# Tuning a minibinder against a Peptidase C39 domain-containing protein

Target sequence: MTPEGFPFFSSMVSHDWRALGYPTQSVAQFWDARSCGVACLRMVYAHFLPDLPILPAMLTEDLLHDGAYSERTGWQHAGLAGHGQRQGLETDCLRFSTKDDFLEAAGRPGALIVSIGPSFESPGTSGHLALVAATTDSGHMRIHRPSSHHPTEGQNIRLDLATFWDHFSGRAIHFRNPLSEATSKEGSTP

Starting binder: NLMEELKKAIKKEAEKVLRKFGLEPLSVQVIAIQEGNTLRVFIPEKVLYKGERRKYVVMMAIELKDGKIEIEKVLEEVKKNASEYFKVKLSQ

Every structure and outcome here is computed, and none has been checked by experiment.

## Around target His65 and Phe30

Trial 1. Is predicted binding worse or better when the starting binder, our first template, takes the mutations Glu35Ala, Pro44Leu and Tyr56Glu?

Result: Far worse. In the template, Glu35 forms a salt bridge with target Arg34, Pro44 rests against target Leu64 and His65, and Tyr56 makes a backbone hydrogen bond to that histidine. The variant cannot be placed reliably on the target, so its contacts cannot show which mutation hurts.

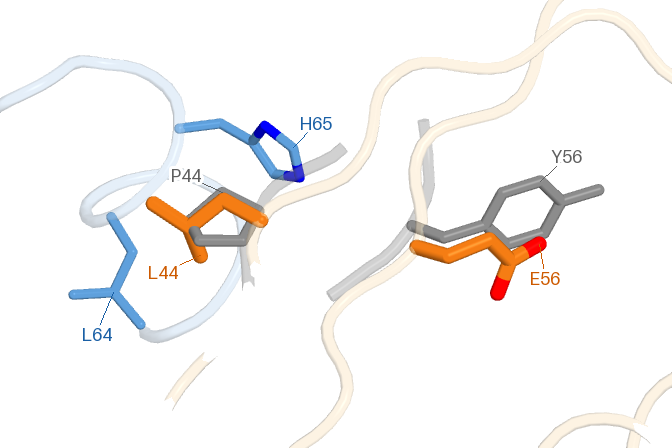
Pro44Leu and Tyr56Glu near target Leu64 and His65, with old side chains gray, new ones orange and target residues blue. Dashes in these pictures mark polar contacts in a single prediction; the text counts only contacts that most of the models share.

Trial 2. Do Leu23Met and Pro44Ile tighten or loosen the modelled complex?

Result: They tighten it, and this variant becomes the template. Binder position 23 lies in a loop, without lasting target contact before or after. On strand 2, Ile44 meets target Leu64 and His65 as proline did. Isoleucine suits a strand and offers more hydrophobic surface, a plausible explanation, though neither mutation is tested alone.

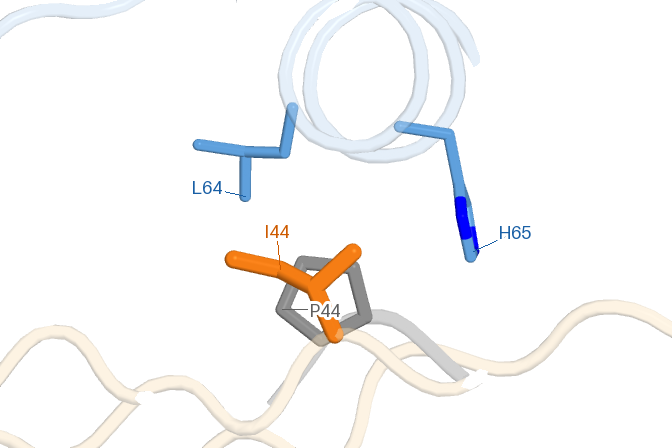
Pro44Ile beside target Leu64 and His65.

Trial 3. With Ile31Met, Arg40Lys and Lys55Phe, is the binder predicted to become less sticky?

Result: No, about equally sticky, so the template stays. Binder position 31, on strand 1, shifts from target Glu71 to Phe30 and Tyr69. Lys40 keeps arginine's contact with target Phe30 and its hydrogen bond to the target Ser26 backbone, but loses a second bond to that serine. Phe55 lies against target His65, as lysine did.

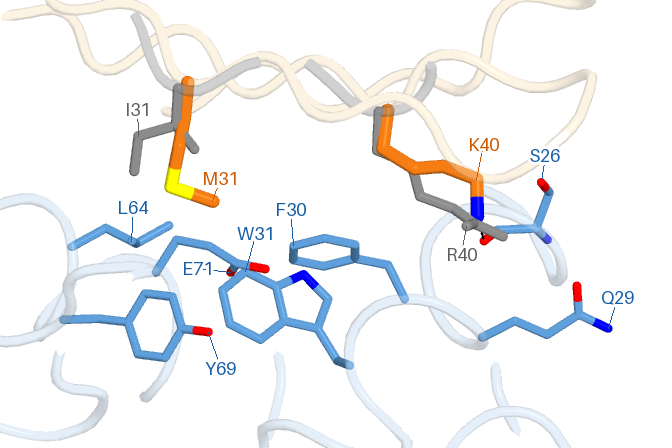
Ile31Met and Arg40Lys with target Ser26, Phe30, Tyr69 and Glu71.

Trial 4. Where does the variant with Ile31Val and Phe42Pro land relative to the template in predicted binding?

Result: Far below it. The binder docks differently, and Val31 loses isoleucine's contact with target Glu71. On strand 2, Phe42 touched both target Phe30 and Trp31, whereas proline reaches only Phe30. Losing an aromatic ring and a backbone hydrogen-bond donor may damage both packing and strand.

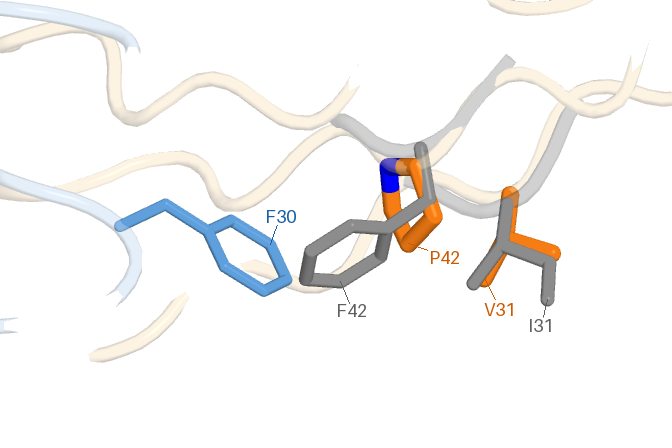
Phe42Pro and Ile31Val with target Phe30, the old binder overlaid on the new pose.

Trial 5. Does predicted binding rise after Tyr56Trp and Val57Ser?

Result: No, it falls sharply. On strand 3, the template's Tyr56 has a backbone hydrogen bond to target His65, and Val57 nestles against target Glu61 and His65. No dependable arrangement emerges for the variant. Small, polar serine may be a poor substitute for valine, but the bulky tryptophan could also contribute.

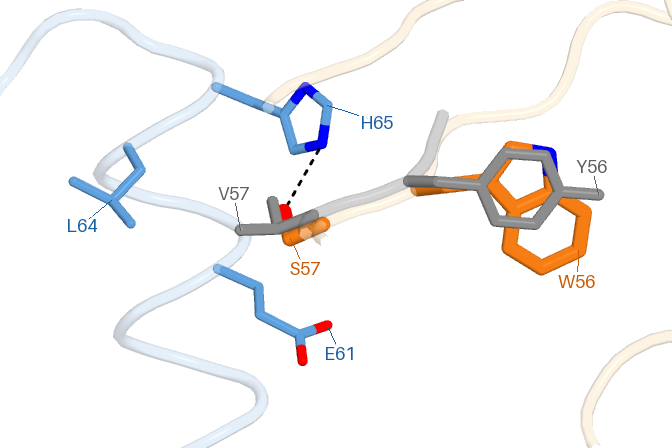
Val57Ser and Tyr56Trp near target Glu61, Leu64 and His65.

## The target's aromatic patch and nearby acidic residues

Trial 6. How do Arg40Phe, Lys55Arg and Lys65Pro rate as changes to predicted binding?

Result: Beneficial, most likely, and all three enter the template. Phe40 gives up the hydrogen bonds to target Ser26 and sets an aromatic ring against target Phe30. Arg55 stays against target His65 and adds a salt bridge to target Asp62. Binder loop position 65 makes no persistent contact either way. The ring and the charge pair could each help, but their effects are not separated.

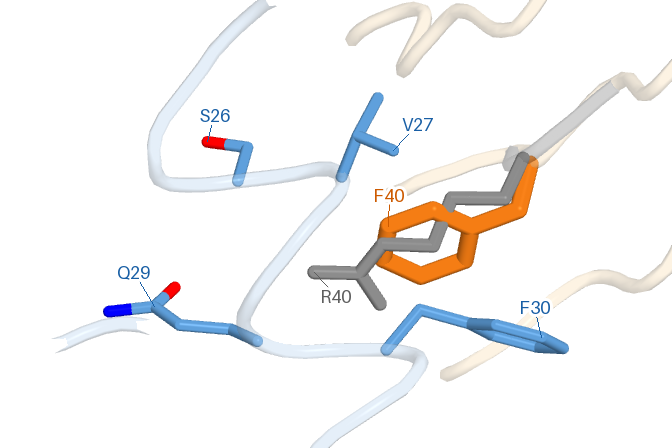
Arg40Phe with target Ser26, Val27, Gln29 and Phe30.

Trial 7. Is computed binding worse or better with Phe42Tyr, Lys46Asp and Met59Asn?

Result: Far worse. Tyr42 keeps target Phe30 and Trp31, adding a hydrogen bond to the latter and contact with target Leu64. Binder position 46 loses only a glancing touch on target His65. On strand 3, Met59 covered target Pro23 and Val27, which Asn59 merely grazes. That lost hydrophobic packing is a likely, unproven cause.

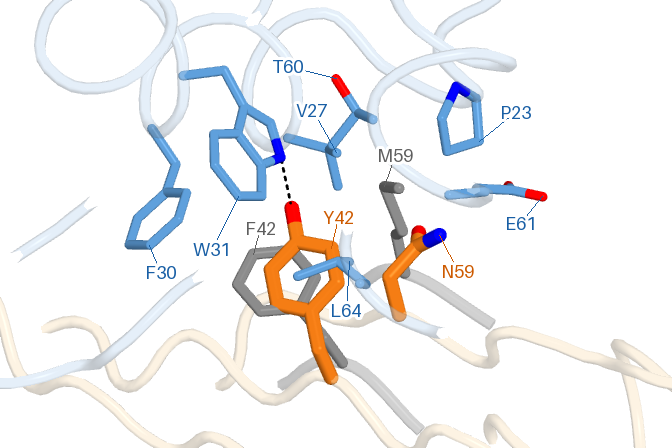
Phe42Tyr and Met59Asn with target Pro23, Val27, Phe30, Trp31 and Leu64.

Trial 8. Do Glu35Met, Phe40Met and Phe42Ile tighten or loosen the modelled complex?

Result: Neither; it is essentially unchanged, and the template stays. Met35 trades the salt bridge with target Arg34 for packing against target Phe30. Met40 keeps target Phe30 and adds Val27, while Ile42 retains target Phe30 and Trp31. This patch appears to accept nonaromatic hydrophobic partners too.

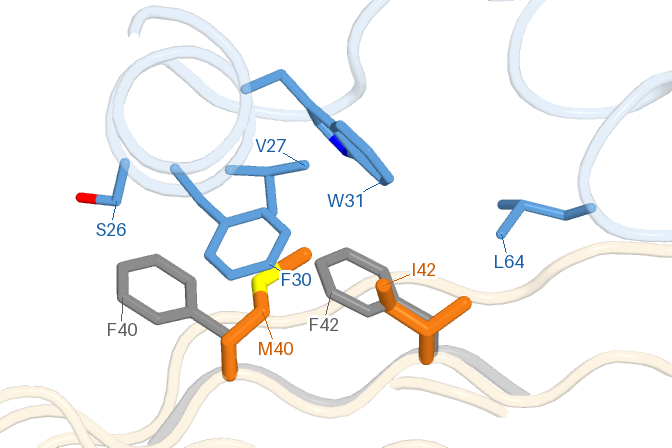
Phe42Ile and Phe40Met with target Val27, Phe30 and Trp31.

Trial 9. With Lys7Asn, Arg55Leu and Met59Tyr, is the binder expected to become less sticky?

Result: Yes, much less sticky. The mutations remove the charges that paired Lys7, on helix 1, with target Glu71 and Arg55 with target Asp62. Rigid tyrosine may also fit poorly where flexible Met59 met target Pro23 and Val27. With no trustworthy placement for the variant, these explanations remain tentative.

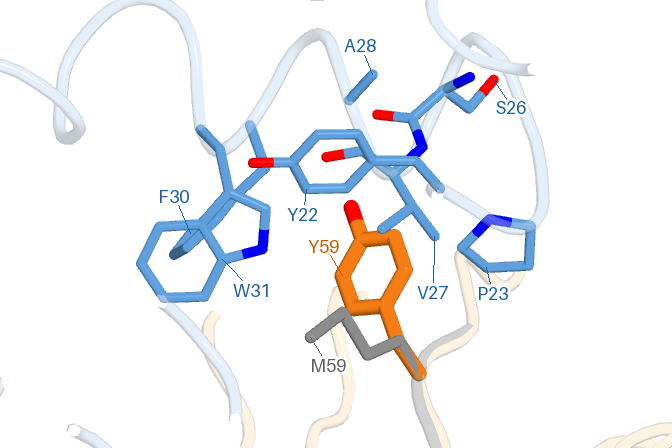
Met59Tyr near target Tyr22, Pro23 and Val27, the variant overlaid on the template's pose.

Trial 10. Where do Ile31Leu, Ala32Val and Phe42Glu leave predicted binding relative to the template?

Result: Below it. Leu31 still touches target Glu71, and Val32 gains a backbone hydrogen bond to it. Glu42, however, keeps target Trp31 while losing Phe30, and binder Met59 slips off target Pro23. A carboxylate is probably costly to bury against this aromatic surface.

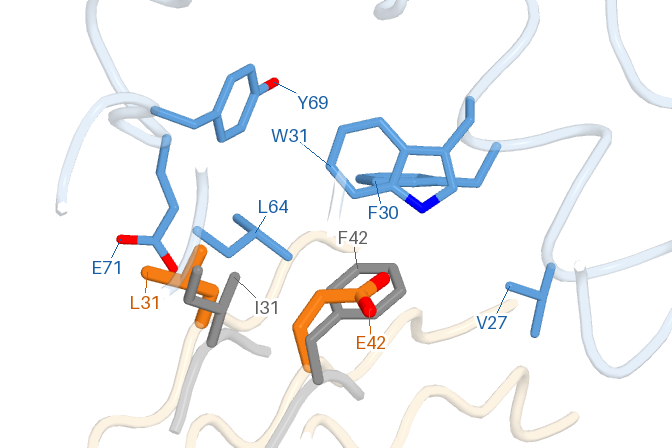
Phe42Glu and Ile31Leu with target Phe30, Trp31 and Glu71.

## Along the target helix bearing Asp62 and His65

Trial 11. Does modelled binding rise after Phe42Ile, Arg55Gln and Val57Asn?

Result: No, it falls steeply. Ile42 retains target Phe30 and Trp31, as in trial 8, so suspicion falls on the other mutations. Gln55 keeps target His65 but loses the salt bridge to Asp62. Asn57 still meets target Glu61 and His65, even hydrogen bonding to the histidine, but that may not repay burying a polar amide.

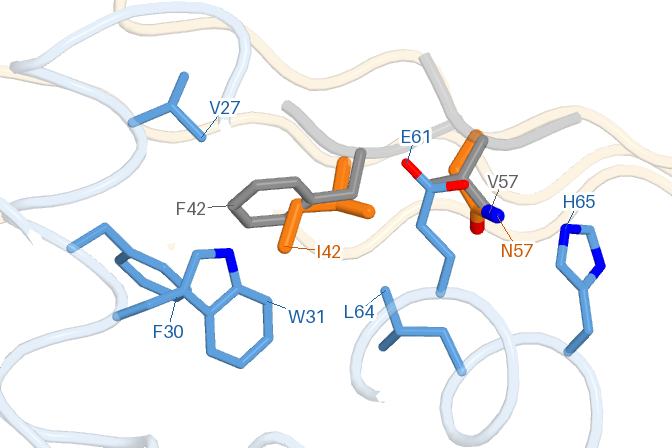
Val57Asn and Phe42Ile with target Phe30, Trp31, Glu61 and His65.

Trial 12. How should Ile44Leu and Tyr56Leu be rated for predicted binding?

Result: Neutral, most likely, and neither is kept. Leu44 covers target Leu64 and His65 as isoleucine did. Leu56 preserves the backbone hydrogen bond to that histidine, which needs no tyrosine ring. Nearby, binder Arg55 gains a salt bridge with target Asp66, while binder Val57 loses contact with the histidine.

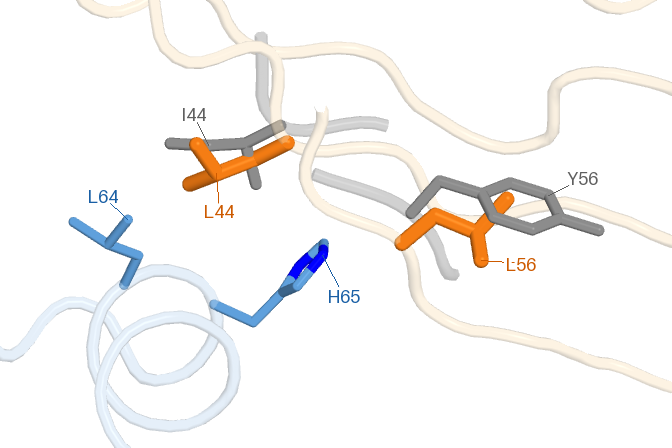
Ile44Leu and Tyr56Leu beside target Leu64 and His65.

Trial 13. Is predicted binding worse or better with Phe40Tyr, Glu45Arg and Arg55Tyr?

Result: Worse. Tyr40 still meets target Phe30, and binder position 45 loses a faint contact with target His65. Tyr55 replaces the salt bridge to target Asp62 with a hydrogen bond, while binder Tyr56 loses its backbone bond to target His65. A poorer hold along strand 3 may explain the decline.

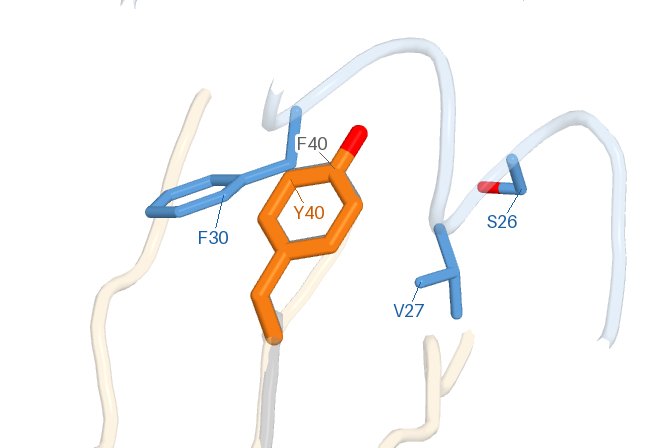
Phe40Tyr with target Ser26, Val27 and Phe30.

## Around target Glu71 and Arg34

Trial 14. Do Ile31Leu and Lys80Arg tighten or loosen the computed complex?

Result: Neither, and the template stays. Leu31 leaves target Glu71 and only brushes target Leu64 and Tyr69, suggesting that the old contact is dispensable. Binder position 80, on helix 2, has no stable target contact with either side chain.

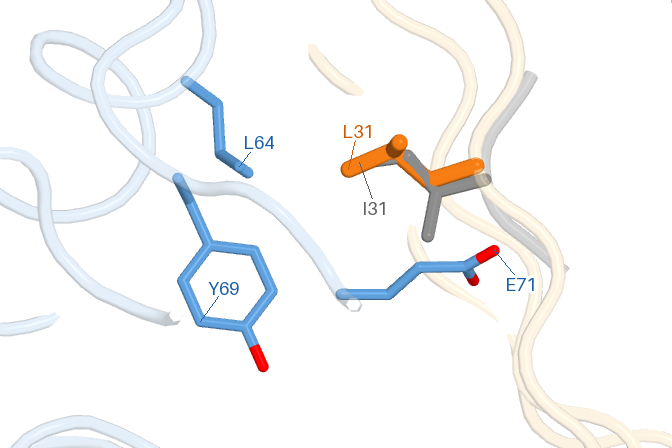
Ile31Leu with target Leu64, Tyr69 and Glu71.

Trial 15. With Lys7Tyr and Glu35Arg, is the binder predicted to become less sticky?

Result: No, about equally sticky, and neither mutation is kept. Tyr7 loses lysine's salt bridge to target Glu71. Arg35 puts a like charge near target Arg34, its position's former partner, but also pairs with target Glu71. The new bridge may offset the losses, or these charge pairs may matter little.

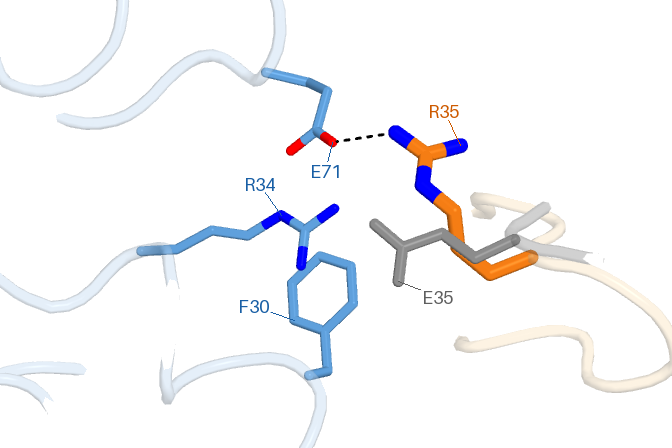
Glu35Arg with target Phe30, Arg34 and Glu71.

## The whole interface

The best design is the trial 6 template, carrying Leu23Met, Arg40Phe, Pro44Ile, Lys55Arg and Lys65Pro. Its predicted binding is far better than the starting binder's.

Final binder: NLMEELKKAIKKEAEKVLRKFGMEPLSVQVIAIQEGNTLFVFIIEKVLYKGERRRYVVMMAIELPDGKIEIEKVLEEVKKNASEYFKVKLSQ

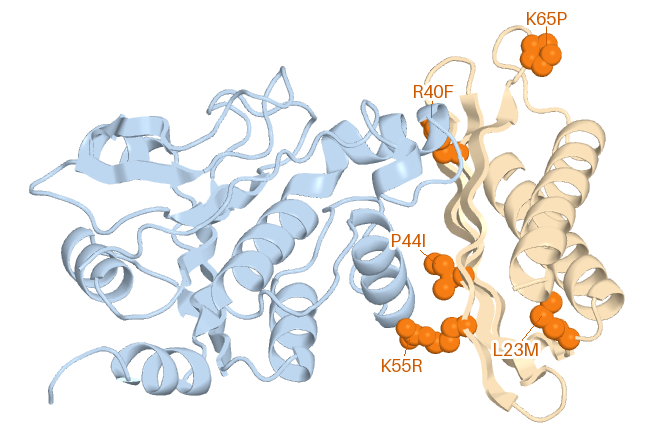
The final complex, with the target pale blue, the binder pale orange and side chains that differ from the start as orange spheres.

The predictions favor a largely hydrophobic face on binder strands 2 and 3, though each preference is inferred from combined mutations. Positions 40 and 42 suit nonpolar side chains against the target's Phe30 and Trp31 patch. Position 44 suits isoleucine or leucine against target Leu64 and His65. On strand 3, the favored arrangement pairs Arg55 with target Asp62, keeps position 56's backbone bond to target His65, sets Val57 against target Glu61 and His65, and lays Met59 over target Pro23 and Val27. Binder positions 7, 31 and 35 appear more forgiving.

The predictions argue against proline or a negative charge at binder position 42, small polar residues at 57 or 59, and giving up the salt bridge at 55.